# Antibody loops against an acidic, helical surface of a signal recognition particle protein

## The site and the starting antibody

A surface that mixes carboxylates with aromatic and aliphatic side chains poses a chemical problem: a binder must cover the nonpolar groups without burying a charge that has no partner. The site considered here is such a surface, and it is almost entirely helical. It belongs to a signal recognition particle protein from Hyphomicrobiales, possibly represented by a single domain.

Target sequence: MADTNYDLAESLGNLIAAEEFCDLSYNQDAIASFIEQKVPADDLEFVNSLDTDILYASDQLSEMSGSRKTAFCTQIKRTAKHYGFSK

The binder is an antibody Fv, made of heavy and light variable domains.

Starting sequences: VH: QVQLVQSGAEVKKPGSSVKVSCKASGGSISNRAISWVRQAPGQGLEWMGGINQTFGTINYAQKFQGRVTITADESTSTAYMELSSLRSEDTAVYYCARRGHGKVGLAFWGQGTLVTVSS VL: DIQMTQSPSSLSASVGDRVTITCRASQSVNILLNWYQQKPGKAPKLLIYAASSLESGVPSRFSGSGSGTDFTLTISSLQPEDFATYYCQQNFGSRATFGQGTKVEIK

The two are predicted to dock like this:
Amino acid sequence: MADTNYDLAESLGNLIAAEEFCDLSYNQDAIASFIEQKVPADDLEFVNSLDTDILYASDQLSEMSGSRKTAFCTQIKRTAKHYGFSK
Amino acid sequence: QVQLVQSGAEVKKPGSSVKVSCKASGGSISNRAISWVRQAPGQGLEWMGGINQTFGTINYAQKFQGRVTITADESTSTAYMELSSLRSEDTAVYYCARRGHGKVGLAFWGQGTLVTVSS
Amino acid sequence: DIQMTQSPSSLSASVGDRVTITCRASQSVNILLNWYQQKPGKAPKLLIYAASSLESGVPSRFSGSGSGTDFTLTISSLQPEDFATYYCQQNFGSRATFGQGTKVEIK
Repeated sequence: MADTNYDLAESLGNLIAAEEFCDLSYNQDAIASFIEQKVPADDLEFVNSLDTDILYASDQLSEMSGSRKTAFCTQIKRTAKHYGFSK
Repeated sequence: QVQLVQSGAEVKKPGSSVKVSCKASGGSISNRAISWVRQAPGQGLEWMGGINQTFGTINYAQKFQGRVTITADESTSTAYMELSSLRSEDTAVYYCARRGHGKVGLAFWGQGTLVTVSS
Repeated sequence: DIQMTQSPSSLSASVGDRVTITCRASQSVNILLNWYQQKPGKAPKLLIYAASSLESGVPSRFSGSGSGTDFTLTISSLQPEDFATYYCQQNFGSRATFGQGTKVEIK
């Protein structure tokens, strides 16, 4: 329970990195609300962890193409919708 | 409390293959991003390849392309590295390693597996 | 593959010395550069990740800096337990690479 913030940063980082890769456009207020709900206000390291995870995920995605990209982005679209980041 | 436990030391003949296992245990972990790194006696660290199950990618260093195969079994939390057409210069300690939460660095390392290739 | 070149290959230093190790990438790796310490017979230990972030449990005398192609690991006051080999590692792109290592020995 207490140590999920790094897992959350990784998950959110993957989702954010996939935004451009999958031709999506997220609602920025929805992202802010998600963070406000899930990240303790005193977690000063969350943003640094998120930035690092975005960089890592973006780089990993650059190697993905073809049917792999289609499958991945299909799931990303479903996940983003589930969290309210997109319509 | 992630622990990576590797299979035991092996002695192999030139031309054969070796398959090293790496089982993740402790906490709720998977083999999301497992790298394989080797170190020949008296030499530096050499990245061989890695698997990232989150993105469904497997990548190999150019030096090992065609000789190394990396796989994973999520049901057992075990990753595998197989190196074929072994030569004496493949004698090394082989490590599996995993990045830490919220980090790009390899925070968790297996104990290493000595593979000796001799006639 | 991105090549990582460390300098120096080895150095001799005394307890209390400031030690600086550099790492140069053949192309930009942004901040996706990590530093490891390795003692004989042991697996490497992560010290610094993402160029400048200190891994948990690592003493504050260790610090990292740089971005792009040029990176530095600094030990502000060398301690007896710091005699080891240090490696940089880029984790940019699909294929990570390690520097060749820097051995820090007691003078």

Numbering runs sequentially along each chain and follows no antibody scheme. Binder residues are labelled heavy or light. All structures and outcomes below come from structure prediction, and no binding was measured. Each trial mutates the current lead and is compared with it. The first lead is the starting design, which the model cannot place on the target with confidence.

## The complementarity-determining regions (CDRs)

Trial 1 changes light glycine 93 to threonine, and is predicted to be neutral. Threonine adds a branched side chain and restricts the backbone of CDR-L3, but the placement of the antibody remains uncertain. Glycine stays.

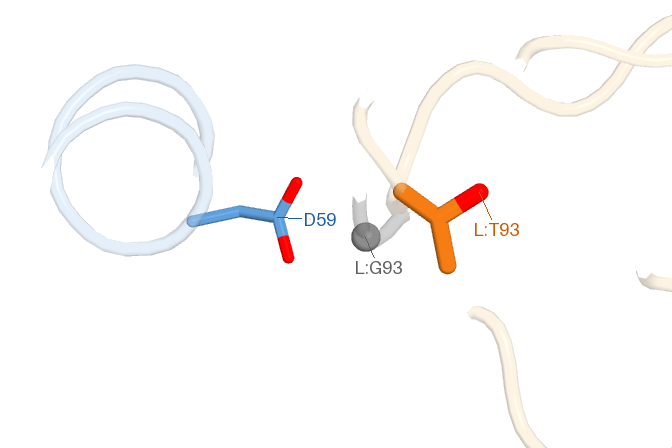
Light glycine 93 to threonine is shown with target Asp59; in all close-ups the old side chain is gray, the new one orange and the target's residues blue. The close-ups each come from a single predicted structure, whose polar contacts are dashed; a bond that most other predictions lack is treated as absent in the text.

Trial 2 combines heavy asparagine 52 to phenylalanine, threonine 57 to serine and glycine 102 to glutamate, giving a poorer predicted binder. The first two lie in CDR-H2 and the third in CDR-H3. An added carboxylate might be unwelcome near an acidic site, but neither design has a reliable pose from which to identify a cause. The set is discarded.

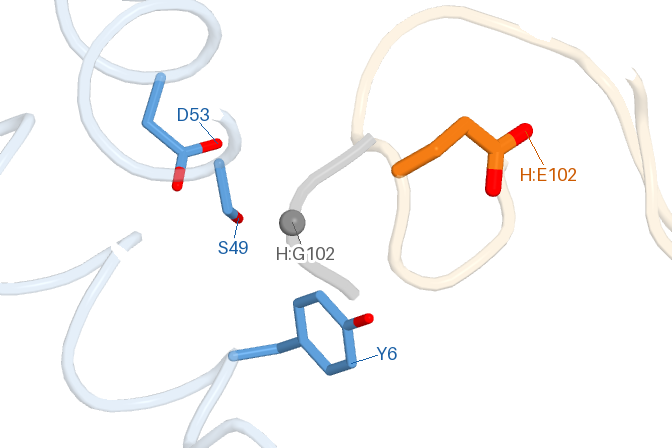
Heavy glycine 102 to glutamate is shown with target Tyr6, Ser49 and Asp53.

In trial 3, light asparagine 30 to valine and leucine 32 to asparagine leave the predicted binding about the same. Together they swap the order of a polar and a nonpolar side chain in CDR-L1. No dependable interface emerges, and neither is kept.

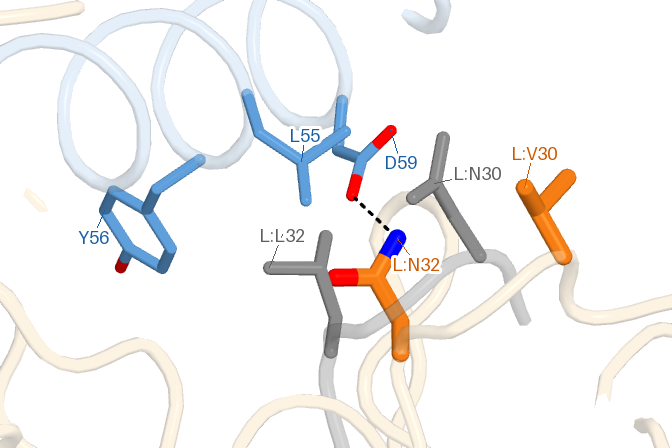
Light leucine 32 to asparagine and asparagine 30 to valine are shown with target Leu55, Tyr56 and Asp59.

Trial 4 changes heavy lysine 103 to arginine, with a negligible predicted effect. This CDR-H3 position stays long and positively charged, and the binding mode stays unresolved. The starting design remains the current lead.

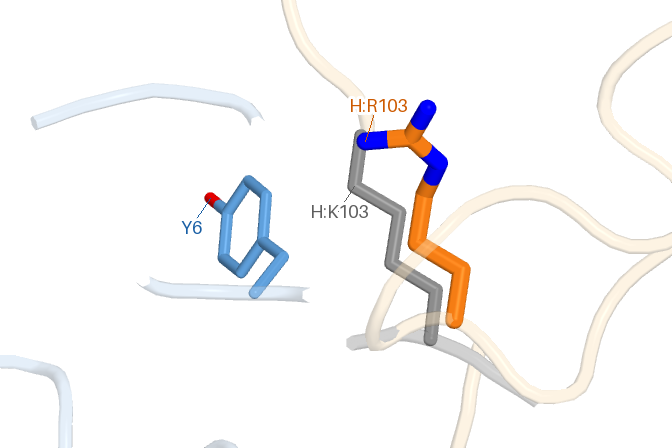
Heavy lysine 103 to arginine is shown with target Tyr6.

Trial 5 introduces heavy asparagine 52 to aspartate, heavy lysine 103 to proline and light serine 94 to leucine, and the result is a better predicted binder. The model now settles on a pose. Heavy Asp52 forms a hydrogen bond with target Tyr56, a natural pairing for a carboxylate and a phenol. Light Leu94, in CDR-L3, rests against target Asp59 and Glu63, presumably along their carbon atoms. Heavy Pro103 has no consistent target contact, though proline may stiffen its loop. The credit cannot be divided, and all three mutations pass into the current lead.

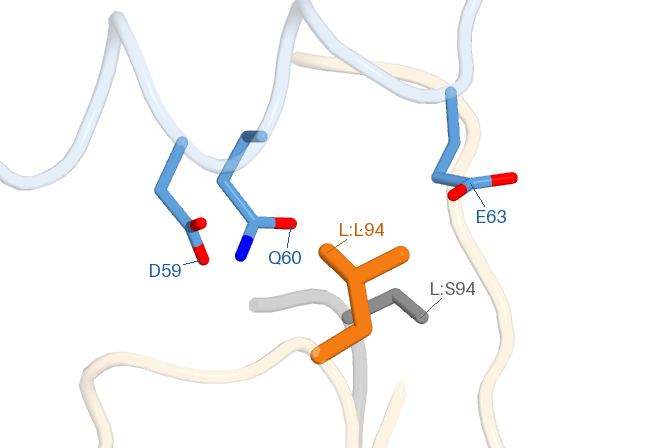
Light serine 94 to leucine is shown with target Asp59, Gln60 and Glu63.

## The Leu55 patch and the CDR-H2 pocket

In trial 6, light isoleucine 31 to methionine is predicted to be neutral. Light Ile31, in CDR-L1, only grazes target Leu55, and the more flexible methionine finds no lasting contact. There appears to be little to lose here in this lead, and isoleucine is retained.

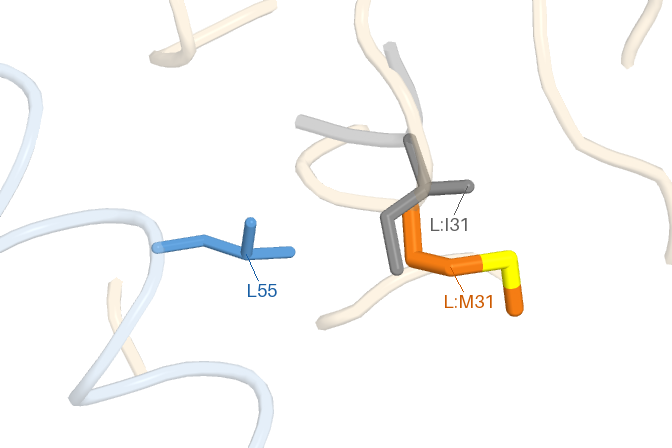
Light isoleucine 31 to methionine is shown with target Leu55.

Trial 7 changes heavy phenylalanine 55 to tyrosine, glycine 56 to tryptophan and arginine 99 to asparagine, a combination expected to hurt. In the current lead, heavy Phe55 of CDR-H2 nestles among target Asn14, Tyr56, Ala57, Gln60, Leu61, Met64 and Phe72, while heavy Gly56 brushes target Arg68. Heavy Arg99, in CDR-H3, forms salt bridges with target Glu10 and Asp53 and leans on Tyr56. The variant has no reliable pose. A hydroxyl in a largely nonpolar pocket, a bulky ring in place of glycine and the missing positive charge are all plausible causes. None of the mutations is adopted.

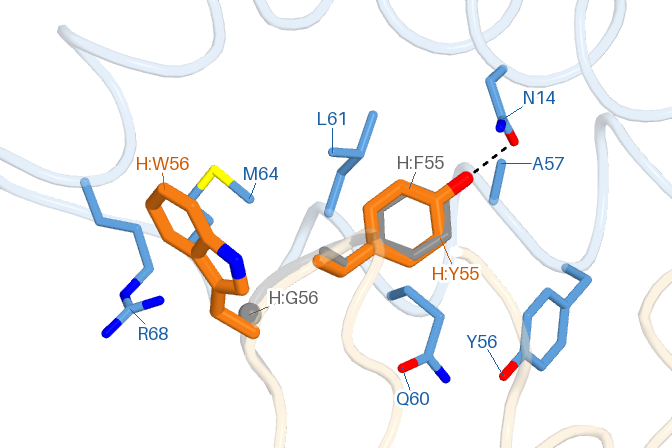
Heavy phenylalanine 55 to tyrosine and glycine 56 to tryptophan are shown with target Asn14, Tyr56, Ala57, Gln60, Leu61, Met64 and Arg68.

Trial 8 makes heavy glycine 56 to serine, light isoleucine 31 to leucine and light phenylalanine 92 to tryptophan, and is about level with the current lead by the score. Heavy Ser56 skims target Arg68 as glycine does. Light Leu31 loses the faint contact with target Leu55. Light Trp92, in CDR-L3, lies against Leu55, whereas phenylalanine only grazes target Asp59. The added nonpolar contact brings no net predicted gain in this combination, and the lead is unchanged.

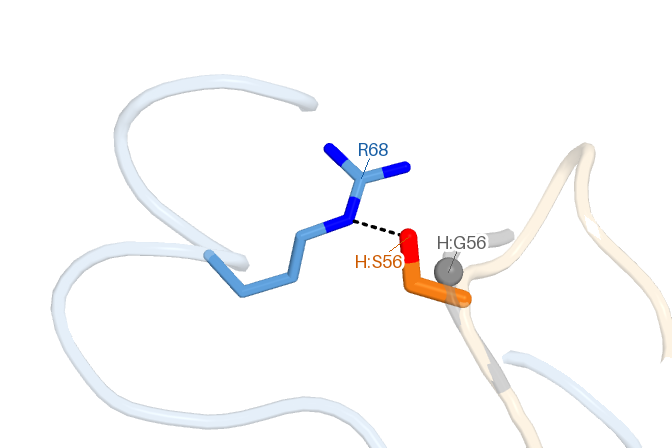
Heavy glycine 56 to serine is shown with target Arg68.

For trial 9, heavy aspartate 52 to tryptophan, phenylalanine 55 to tyrosine and valine 104 to isoleucine, the predicted effect is negative. The model can no longer place the antibody confidently. Each side chain grows at an existing contact: heavy Asp52 bonds to target Tyr56, heavy Phe55 occupies the pocket, and heavy Val104 of CDR-H3 sits against target Thr52 and Tyr56. Crowding is a reasonable inference. Tyrosine at heavy 55 has now appeared in two unfavorable sets, though never alone. This set is also dropped.

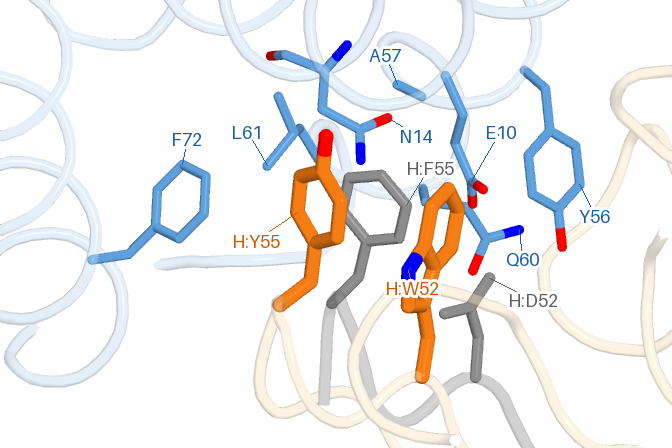
Heavy phenylalanine 55 to tyrosine and aspartate 52 to tryptophan are shown with target Glu10, Asn14, Tyr56, Ala57, Gln60, Leu61 and Phe72.

Trial 10 changes heavy aspartate 52 to arginine, heavy threonine 57 to glutamate and light leucine 32 to isoleucine, and is predicted to be strongly deleterious. The mutations replace the hydrogen-bond partners of target Tyr56 and Gln60, heavy Asp52 and Thr57 respectively, and reshape the light Leu32 side chain that covers target Leu55. No trustworthy pose survives, so the current lead stands. Phenylalanine, tryptophan and arginine at heavy 52 have all come in poorer predicted binders, which suggests limited room there without isolating the cause.

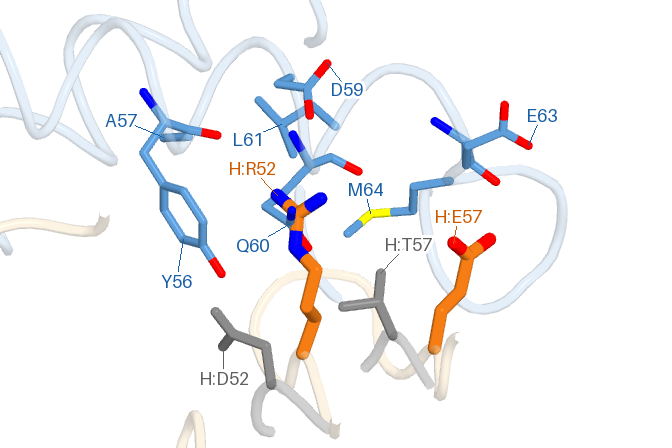
Heavy aspartate 52 to arginine and threonine 57 to glutamate, with the variant laid onto the earlier design's pose, are shown with target Tyr56, Ala57, Asp59, Gln60, Leu61, Glu63 and Met64.

## The acidic patches and their neighbors

Trial 11 pairs light phenylalanine 92 to serine with glycine 93 to arginine, and is superior by the score. Both original residues make only glancing contact with target Asp59. Light Ser92 does likewise, but light Arg93 forms a backbone hydrogen bond with it. Positive charge may also suit this acidic stretch, although no salt bridge is modelled. Either mutation could contribute, and both enter the current lead.

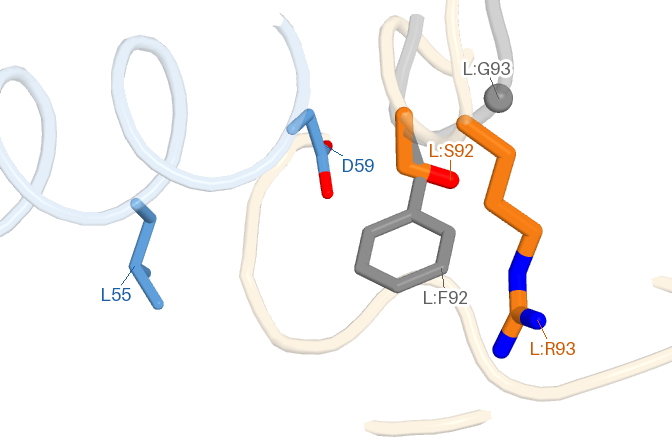
Light glycine 93 to arginine and phenylalanine 92 to serine are shown with target Leu55 and Asp59.

Trial 12 brings together heavy threonine 54 to isoleucine, heavy arginine 99 to histidine and light leucine 94 to serine, producing a much poorer predicted binder. The pose shifts. In CDR-H2, the backbone hydrogen bond between heavy Thr54 and target Arg68 gives way to packing of isoleucine against target Ala57, Gln60 and Leu61. Histidine, shorter than arginine and mostly uncharged, loses the salt bridges to target Glu10 and Asp53 and scarcely reaches Tyr56. Light Ser94 only skims target Asp59, Gln60 and Glu63, where leucine lies firmly against the latter two. The new packing apparently cannot offset these losses, and the variant is set aside.

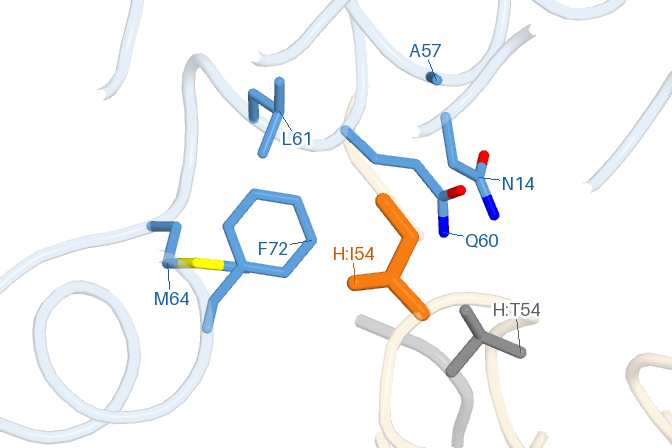
Heavy threonine 54 to isoleucine is shown with target Asn14, Ala57, Gln60, Leu61, Met64 and Phe72.

In trial 13, heavy arginine 32 to asparagine and threonine 57 to arginine are together inferior by the score. Heavy Arg32, in CDR-H1, forms salt bridges with target Asp7 and Glu10, whereas asparagine makes no stable contact. Heavy Arg57 preserves the hydrogen bond to target Gln60. That glutamine also gains a backbone hydrogen bond with light Arg93 and loses its packing with light Leu94. The missing salt bridges are the likeliest explanation, and the current lead is retained.

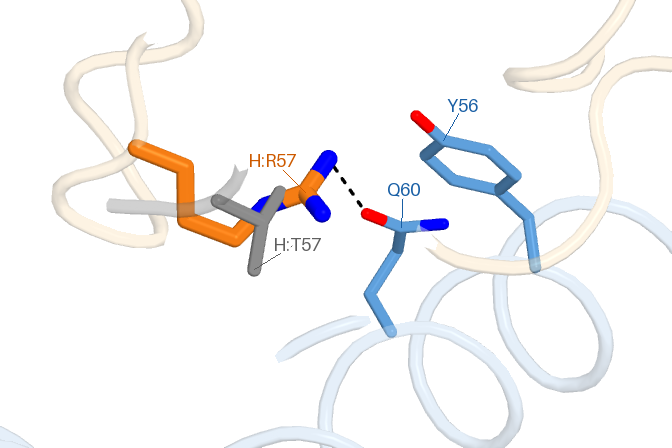
Heavy threonine 57 to arginine is shown with target Tyr56 and Gln60.

Trial 14 changes heavy histidine 101 to aspartate, which is predicted to be beneficial. Both residues lie against target Tyr6, but aspartate gives up the hydrogen bond to target Asp7. Elsewhere in CDR-H3, heavy Pro103 now settles onto target Ser49, Thr52 and Asp53, while heavy Arg99 loses its packing with Tyr56. The local contacts do not explain the gain, particularly for a carboxylate added near acidic residues. The smaller side chain may let the loop seat differently. This variant becomes the current lead.

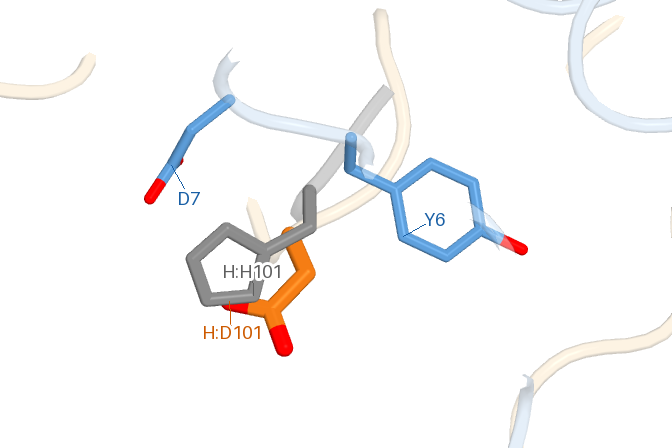
Heavy histidine 101 to aspartate is shown with target Tyr6 and Asp7.

Trial 15 makes heavy arginine 32 to histidine, light asparagine 30 to methionine and light alanine 50 to tyrosine, which together are expected to hurt considerably. In the current lead, heavy Arg32 pairs with target Asp7 and Glu10, light Asn30 meets target Leu55, and light Ala50 of CDR-L2 fits against target Thr52. The variant's placement is uncertain. Histidine probably cannot sustain the salt bridges, and tyrosine may be too large for the space alanine fills. The mutations are not carried forward.

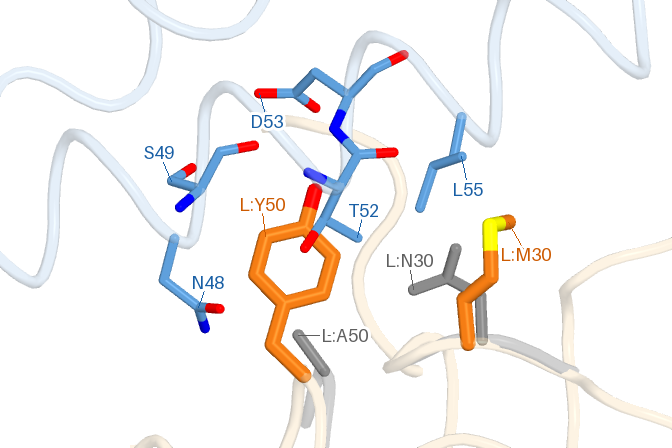
Light alanine 50 to tyrosine and asparagine 30 to methionine, with the variant laid onto the earlier design's pose, are shown with target Asn48, Ser49, Thr52, Asp53 and Leu55.

## The assembled interface

The best design overall is the lead from trial 14. It is a far better predicted binder than the start and has a confidently modelled interface. Its mutations give heavy Asp52, Asp101 and Pro103 and light Ser92, Arg93 and Leu94.

Final sequences: VH: QVQLVQSGAEVKKPGSSVKVSCKASGGSISNRAISWVRQAPGQGLEWMGGIDQTFGTINYAQKFQGRVTITADESTSTAYMELSSLRSEDTAVYYCARRGDGPVGLAFWGQGTLVTVSS VL: DIQMTQSPSSLSASVGDRVTITCRASQSVNILLNWYQQKPGKAPKLLIYAASSLESGVPSRFSGSGSGTDFTLTISSLQPEDFATYYCQQNSRLRATFGQGTKVEIK

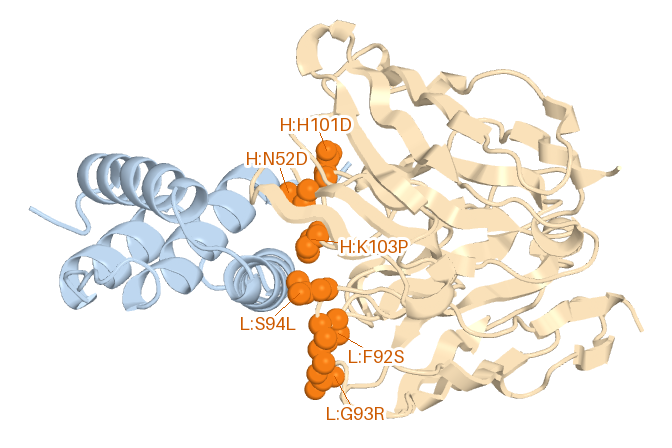
The whole final complex is shown with the target in pale blue, the binder in pale orange and the side chains that differ from the start as orange spheres.

## What the target wants

The predictions favor long, positively charged side chains at heavy 32 and 99, where arginines pair with target Glu10 and, from position 32, Asp7. They favor phenylalanine in the pocket at heavy 55, flanked by compact polar residues: heavy Asp52 for target Tyr56, heavy Thr57 for Gln60, and heavy Thr54, which shares backbone hydrogen bonding to Arg68 with Phe55. In CDR-H3 they favor aspartate over histidine at heavy 101, against target Tyr6, with heavy Pro103 and Val104 lying closely around target Thr52.

On the light chain, the favored pattern is serine at 92, arginine at 93 bonding through the backbone to target Asp59, and leucine at 94 across Asp59, Gln60 and Glu63. Light Asn30, Ile31 and Leu32 cover target Leu55, and light Ala50 meets Thr52. Light Ser53 and the framework residue Tyr49, both untested, add hydrogen bonds around target Glu45.

The predictions argue against replacing either heavy-chain arginine with a shorter, neutral residue, adding a hydroxyl at heavy 55, or placing large side chains at heavy 52, heavy 56 or light 50. These cautions are inferred from combined mutations, and only the preference at heavy 101 rests on an isolated improvement.